Mutations in a nanobody designed against a UPF0033 domain-containing protein

Target, a UPF0033 domain-containing protein from Planctomycetota (possibly one domain of it): MSEKIKEIDLTGLKCPMPIVQLAKLMKQLDAGDEFTAFADDPAFCLDVEAWCNKTGHELLELQNDEKRLIAVIKKKEQ

Starting nanobody (VHH): DVQLQASGGGSVQAGGSLRLSCVASQNLSPRAIMGWYRQVPGSQRERVALITSRGIHYAGSVEGRFTISRDNAKNSIYLQMNNLKPEDSAVYYCRAIWRRSYWGQGTQVTVSS

The two are predicted to dock like this:
């Protein structure tokens, strides 16, 4: 009984791969679904904010904790 | 490893209130993301309420009826649920996110009409 696709681990990936993976994940989600992404590429901070702004997905949280970046994202309503 | 203990579930009549509590086994950063999720059998867990550095985020279906709060001194979060409806019946899970995600074991809320 999984919380299917509530988290995605993007650590180890470098620009542009974290965003590529998020775009692929969006195809599996329904409108309004929330998920949490973990990343460690410093570029992710700016990339994920720009991507959410461009796509309309809601960025509920973006934290940088020296070792990890954490984004909580809600798929836009359609 | 952080353990989360959820409590306060139970059975109530529609229109009633319940207050859920969740305590963490150790001090979490005030910056930890914390919230409540719920799951009806056969469905995915859905966000009920989430506290982030950008604000408090409620599911539309509970806005105005539910209030999440956080007491950092007690390593606890709470969910005050007012004007409960049968569709609020679910297992409620607390969650903390700090470098990784931690989940509580859940507490059942049952609202009868």
């Amino acid at each position: 009984m999984s919380e299917k696709i509530k988290e995605i681990d993007l650590t180890g990936l470098k620009c542009p791969m974290p965003i590529v993976q998020l775009a692929k994940l969006m195809k599996q989600l329904d409108a309004g679904d929330e998920f949490t992404a973990f990343a460690d590429d410093p570029a992710f901070c700016l990339d994920v904010e720009a991507w959410c702004n461009k796509t309309g997905h809601e960025l509920l949280e973006l934290q940088n904790d020296e070792k990890r970046l954490i984004a909580v994202i809600k798929k836009k309503e359609q | 490893d952080v353990q989360l203990q959820a409590s306060g579930g139970g059975s109530v009549q529609a229109g009633g209130s319940l207050r859920l509590s969740c305590v963490a086994s150790q001090n979490l950063s005030p910056r930890a993301i914390m919230g409540w999720y719920r799951q009806v059998p056969g469905s995915q867990r859905e966000r009920v309420a989430l506290i982030t550095s950008r604000g408090i985020h409620y599911a539309g279906s509970v806005e105005g009826r539910f209030t999440i709060s956080r007491d950092n001194a007690k390593n606890s979060i709470y969910l005050q649920m007012n004007n409960l409806k049968p569709e609020d019946s679910a297992v409620y899970y607390c969650r903390a996110i700090w470098r990784r995600s931690y989940w509580g074991q859940g507490t059942q809320v049952t609202v009868s009409s």

The site consists mainly of the target's β-strands, which present acidic Glu7, Glu34 and Glu61 alongside hydrophobic Phe38, Leu60 and Ile70. Helical Glu49 and a loop bearing Asp65, Lys67 and Arg68 border it. The starting binder uses all three complementarity-determining regions (CDRs) and part of its framework. Residues are numbered sequentially along each chain, without an antibody numbering scheme.

All structures are computed, so every binding effect is a prediction and not a measurement. Each trial mutates the baseline, the best binder up to that point, and is compared with it.

1. Arg54→Met/Arg95→Asn/Ile97→Val alters CDR2 and CDR3. Binder Arg54 forms a salt bridge with target Glu49, binder Arg95 pairs with target Glu7 and Glu34, and binder Ile97 rests on target Phe38 and Ile70. The mutant complex is predicted to be far looser than the baseline's. No reliable binding geometry emerges. Lost charge pairing is a plausible cause, although the mutations cannot be judged separately.

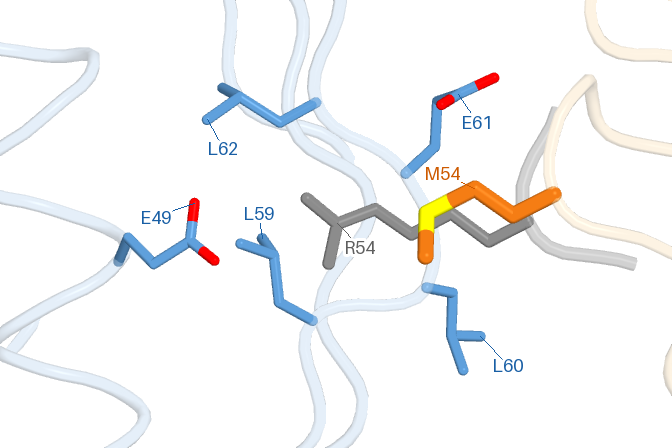
Arg54→Met overlaid on the baseline pose near target Glu49, Leu59 and Leu60, with the old side chain gray, the new one orange and target residues blue. In every panel, a dashed line is a polar contact in that particular model; the text follows the consensus of the predictions, so the two can differ.

2. Ile97→Leu changes only the CDR3 residue lying against target Phe38 and Ile70. All told, the variant is expected to bind more weakly. Its placement on the target is uncertain. Because leucine matches isoleucine in size and hydrophobicity, the position of the branch probably matters.

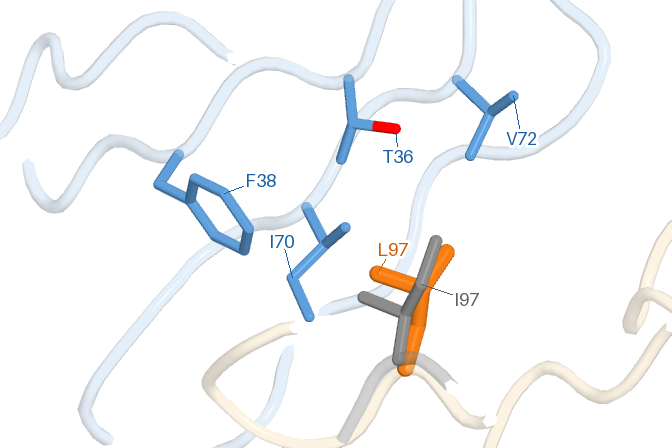
Ile97→Leu beside target Thr36, Phe38, Ile70 and Val72.

3. Arg95→Trp replaces the CDR3 arginine that bridges target Glu7 and Glu34 and hydrogen-bonds to target Thr36. With this mutation, predicted affinity falls sharply. The new contacts cannot be assigned, but a bulky, neutral indole presumably cannot stand in for a cation between acidic side chains.

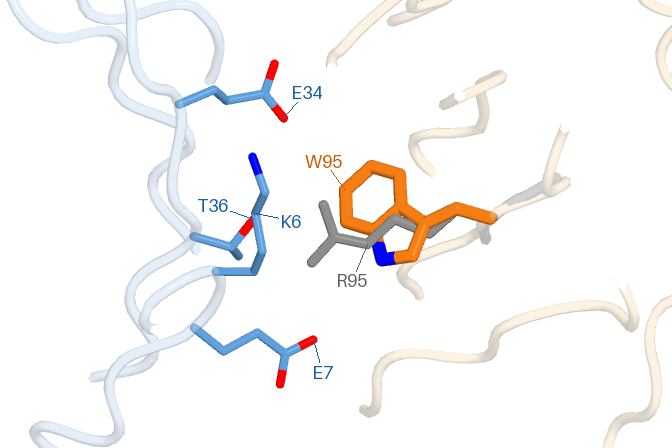
Arg95→Trp overlaid on the baseline pose near target Glu7, Glu34 and Thr36.

4. Ser53→Gly/Arg54→Ser/Ser101→Leu removes the binder hydroxyls that bond to target Glu61 (from CDR2) and Glu7 (from CDR3), along with the arginine paired with target Glu49. The combination amounts to a large predicted loss for binding. The complex is not modeled with confidence. Each mutation takes away a partner for a glutamate, and any of them may contribute.

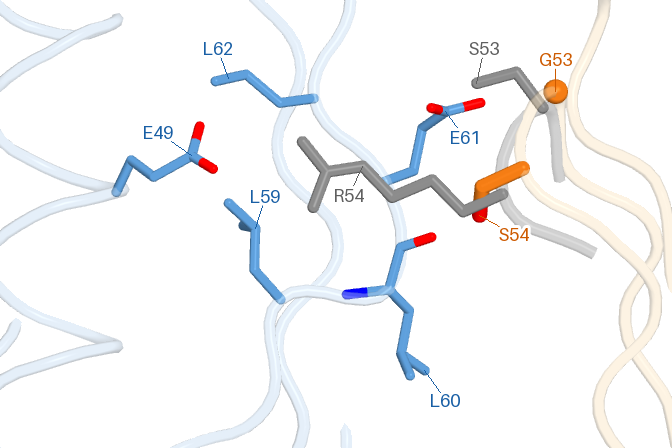
Ser53→Gly/Arg54→Ser overlaid on the baseline pose near target Glu49, Leu60 and Glu61.

5. Ile33→Leu/Ser53→Asp/Arg95→Lys changes a CDR1 residue packed against target Glu61, the serine bonded to that glutamate, and the arginine spanning target Glu7 and Glu34. The resulting complex is expected to be much looser. No dependable pose is found. Aspartate may repel target Glu61, and lysine keeps the charge without arginine's broad hydrogen-bonding group, but neither effect is isolated.

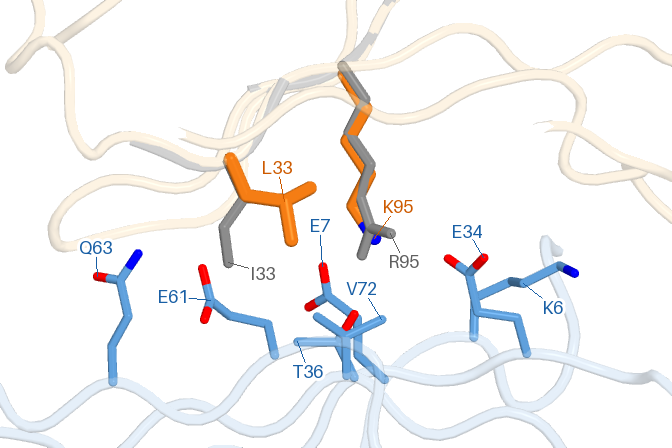
Ile33→Leu/Arg95→Lys overlaid on the baseline pose near target Glu7, Glu34, Glu61 and Gln63.

6. Leu50→Phe enlarges a CDR2 residue that only grazes target Glu34 and Val72. Overall, the variant is predicted to bind far more weakly. Its orientation is unresolved. One inference is that a lightly contacting position can still lack room for an aromatic ring.

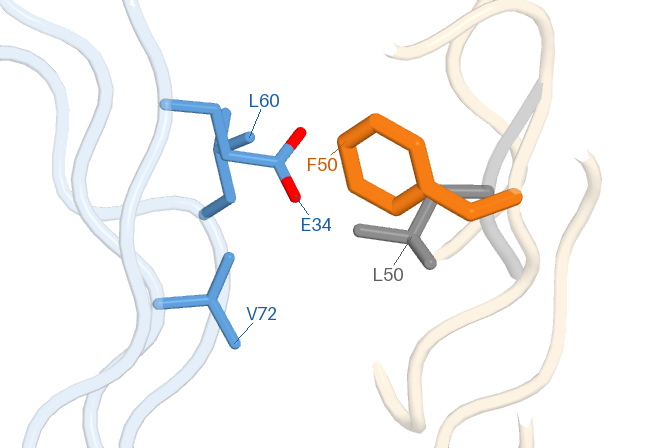
Leu50→Phe overlaid on the baseline pose near target Glu34, Leu60 and Val72.

7. Leu50→Val/Ser53→Leu/Arg95→Tyr shortens that same leucine and replaces the serine bonded to target Glu61 and the arginine paired with target Glu7 and Glu34. Predicted affinity stays about the same, and the baseline is retained. The binder, however, adopts a different pose: its Tyr95 hydrogen-bonds to the backbone of target Leu60, while its Val50 and Leu53 brush target Leu60 and Asn53, respectively. The result therefore says little about whether the original pose tolerates these mutations.

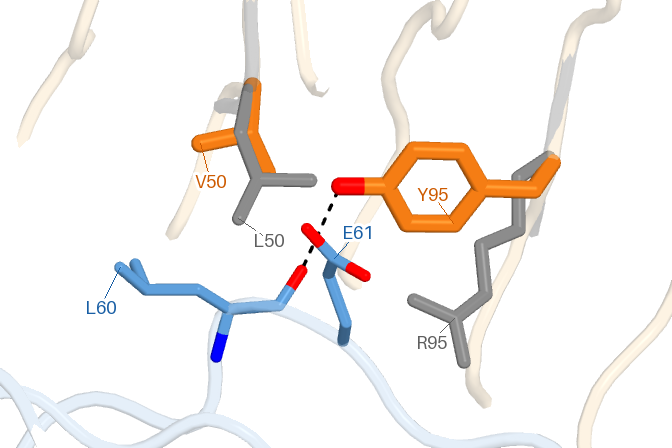
Leu50→Val/Arg95→Tyr near target Leu60 and Glu61, with the baseline binder overlaid on the variant's pose.

8. Ile33→Pro places a cyclic residue in CDR1, where isoleucine leans on target Glu61. The mutation is a large predicted gain for binding and enters the baseline. Proline keeps the contact with target Glu61, while binder Arg99 loses its salt bridge to target Asp65. These contacts do not explain the gain; proline's restricted backbone may hold CDR1 in a shape suited to the site.

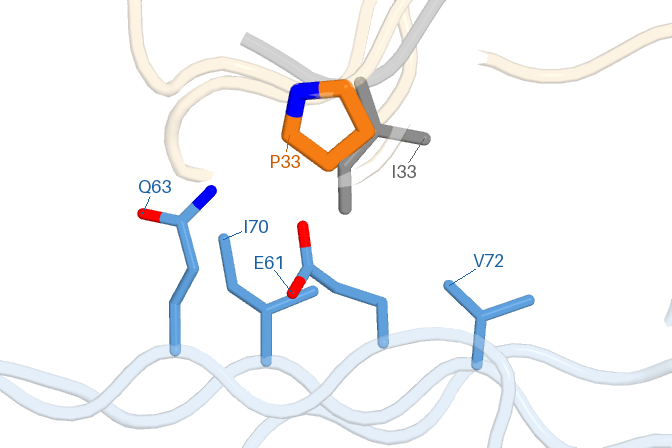
Ile33→Pro beside target Glu61, Gln63, Ile70 and Val72.

9. Pro33→Asn exchanges the ring resting on target Glu61 for a polar amide. The modeled complex is far looser than the baseline's. It has no well-defined arrangement, which could reflect the loss of backbone restraint, of a compact nonpolar surface, or of both.

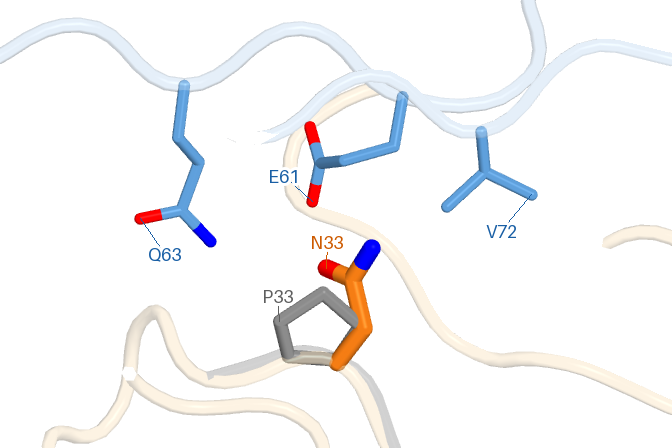
Pro33→Asn overlaid on the baseline pose near target Glu61, Gln63 and Val72.

10. Ile97→Phe puts an aromatic side chain at the CDR3 contact with target Phe38 and Ile70. In sum, the variant is expected to bind much more weakly. The ring lies against target Thr36, Ile70 and Val72 and no longer against Phe38. Together with trial 2, this suggests that the patch selects for isoleucine's shape as well as its hydrophobicity.

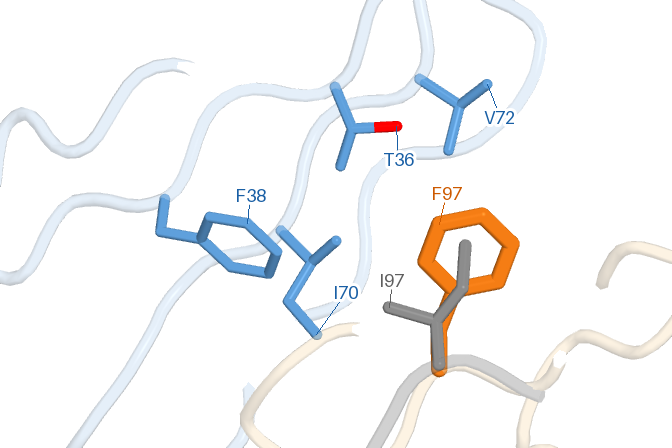
Ile97→Phe beside target Thr36, Phe38, Ile70 and Val72.

11. Arg100→Glu reverses the charge of a CDR3 residue in marginal contact with target Phe38. Affinity is predicted to decrease. Glutamate makes the same faint contact, so local packing offers no explanation. Added negative charge may be unfavorable near this acid-rich site.

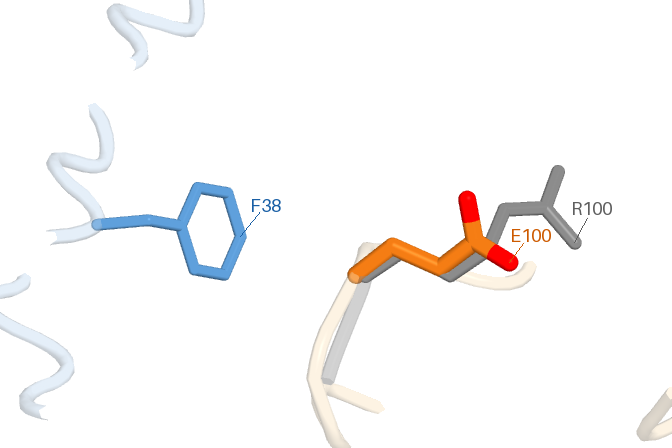
Arg100→Glu beside target Phe38.

12. Pro30→Ala/Ala32→Thr/Trp98→Phe changes CDR1 and CDR3 residues that have no persistent contact with the target. The set is a predicted gain for binding, and all three mutations are carried forward. Binder Phe98 now skims target Ile70, while binder Ala30 and Thr32 still lack stable contacts. An effect on loop conformation seems more plausible than so light a touch, and no single mutation can be credited.

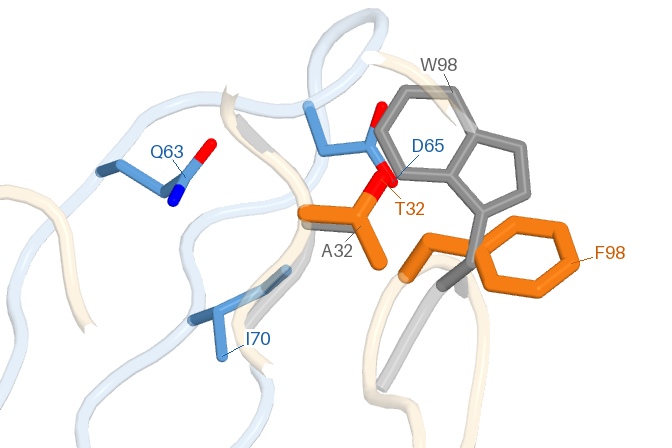
Ala32→Thr/Trp98→Phe with target Gln63, Asp65 and Ile70.

13. Arg54→Trp/Ile97→Lys/Phe98→Met replaces the arginine that pairs with target Glu49 and lies along target Leu59 to Glu61, the isoleucine on target Phe38 and Ile70, and the phenylalanine skimming Ile70. The complex is predicted to be much looser than the baseline's. The binder cannot be placed reliably. Removing a salt bridge and bringing a charge to a hydrophobic patch could each be costly.

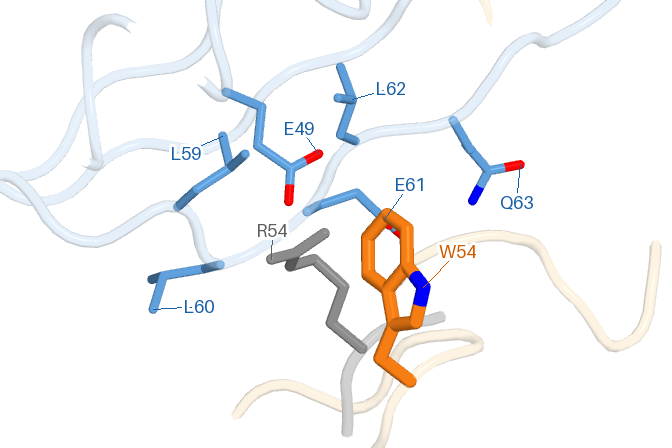
Arg54→Trp overlaid on the baseline pose near target Glu49, Leu59, Leu60 and Glu61.

14. Pro33→Val swaps the proline against target Glu61 for a nonpolar residue of similar size. All told, modeled binding is far weaker. Valine still meets Glu61, but binder Arg54 loses its packing there and its hydrogen bond to the target Leu59 backbone, and binder Arg47 leaves target Leu60. With isoleucine, asparagine and valine all trailing proline, the ring probably helps to position the surrounding interface.

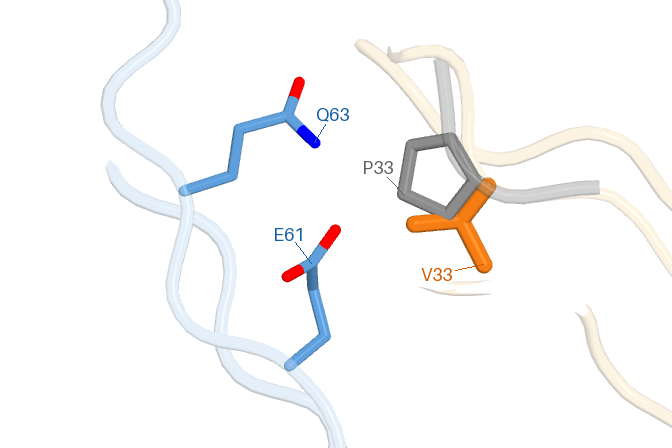
Pro33→Val beside target Glu61 and Gln63.

15. Arg99→Gly removes a CDR3 side chain that sits near target Arg68, also positively charged. With this mutation, affinity is expected to increase, and the variant becomes the baseline. The glycine backbone hydrogen-bonds to target Asp65 and Arg68, and binder Phe98 settles against target Asp65 and Lys67. Binder Arg47 and Trp103 give up packing against target Leu60 and Ile5, respectively. Less repulsion and a more pliable backbone probably let CDR3 fit the target loop more closely.

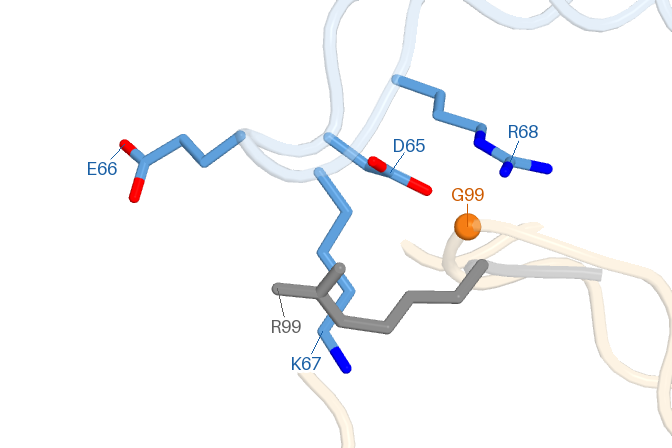
Arg99→Gly beside target Asp65, Glu66, Lys67 and Arg68.

16. Thr52→Tyr replaces a CDR2 residue that hydrogen-bonds to the backbone of target Leu60 and nestles against Leu60 and Glu61. This represents a large loss for predicted binding. No trustworthy pose results. Tyrosine carries its hydroxyl much farther out, so it probably cannot keep that bond or fit so near the strand.

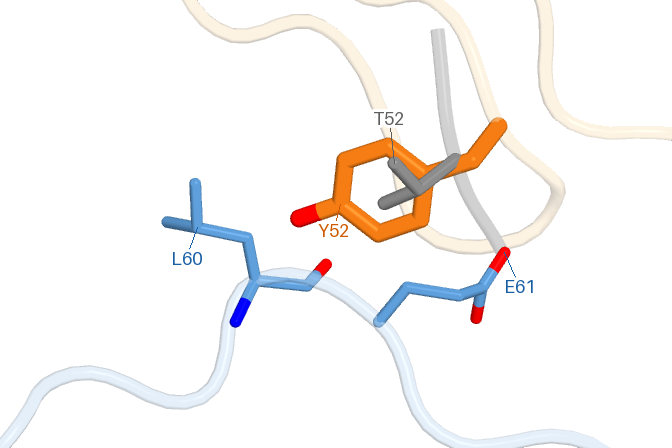
Thr52→Tyr overlaid on the baseline pose near target Leu60 and Glu61.

17. Arg95→Tyr, this time alone, replaces the arginine engaging target Glu7, Glu34 and Thr36. The computed complex is far looser than the baseline's. Tyrosine retains a hydrogen bond to target Thr36 but cannot form the salt bridges. In the binder framework, Tyr37 stops packing against target Glu34, while Arg45 gains a backbone hydrogen bond to target Lys6. This pose appears to depend on the charge at position 95.

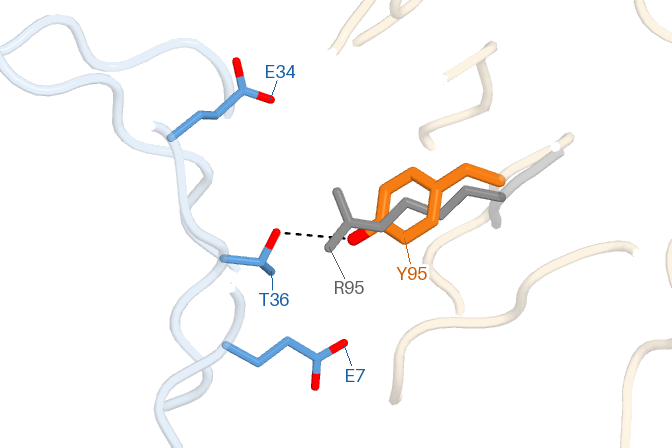
Arg95→Tyr beside target Glu7, Glu34 and Thr36.

18. Pro33→Val/Ile97→Val/Gly99→Thr changes the proline on target Glu61 and Gln63, the isoleucine on target Phe38 and Ile70, and the glycine bonded to target Asp65 and Arg68. Overall, the variant is predicted to bind much more weakly. Binder Val97 keeps its partners, but Val33 loses target Gln63, and Thr99 only brushes target Phe38, Asp65 and Arg68. Binder Tyr37, Arg54 and His57 also lose contacts. Pro33→Val alone is strongly unfavorable in trial 14 and may account for much of the decline.

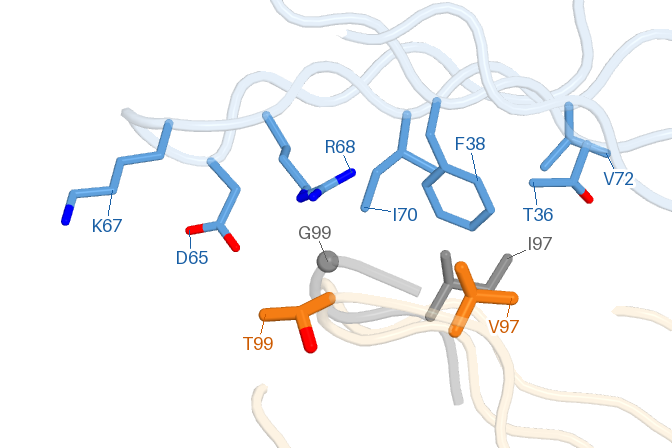
Ile97→Val/Gly99→Thr beside target Phe38, Asp65, Arg68 and Ile70.

The best design overall carries Pro30→Ala/Ala32→Thr/Ile33→Pro/Trp98→Phe/Arg99→Gly. It is predicted to bind far more strongly than the starting nanobody, and its interface is modeled with confidence.

Final sequence: DVQLQASGGGSVQAGGSLRLSCVASQNLSARTPMGWYRQVPGSQRERVALITSRGIHYAGSVEGRFTISRDNAKNSIYLQMNNLKPEDSAVYYCRAIFGRSYWGQGTQVTVSS

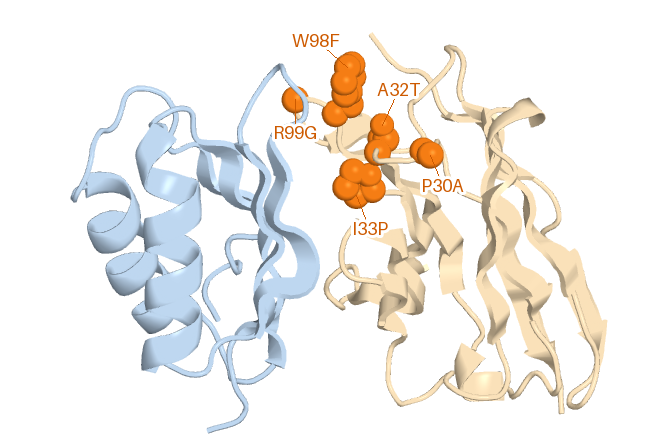
The final complex, with the target pale blue, the binder pale orange and side chains that differ from the start as orange spheres.

The predictions favor a binder that meets the target's glutamates with arginines and hydroxyls. The clearest case is binder Arg95, between target Glu7 and Glu34. Binder Arg54 pairs with target Glu49, and binder Ser53 and Ser101 bond to target Glu61 and Glu7, although these are mutated only in combination. Binder Tyr37 and Arg47 also engage target Glu34, and binder Arg31 bonds to target Gln63 and Asn64, but their contributions are untested.

Elsewhere, the predictions favor particular shapes: proline at binder position 33 against target Glu61 and Gln63, a small hydroxyl-bearing threonine at 52 joining binder His57 on the target Leu60 backbone, and isoleucine at 97 over target Phe38 and Ile70. Glycine at 99, next to phenylalanine at 98, suits the target loop from Asp65 to Arg68. They disfavor aromatic residues at binder positions 50, 52, 95 and 97 in this pose, leucine at 97, glutamate at 100, and every tested replacement of Pro33.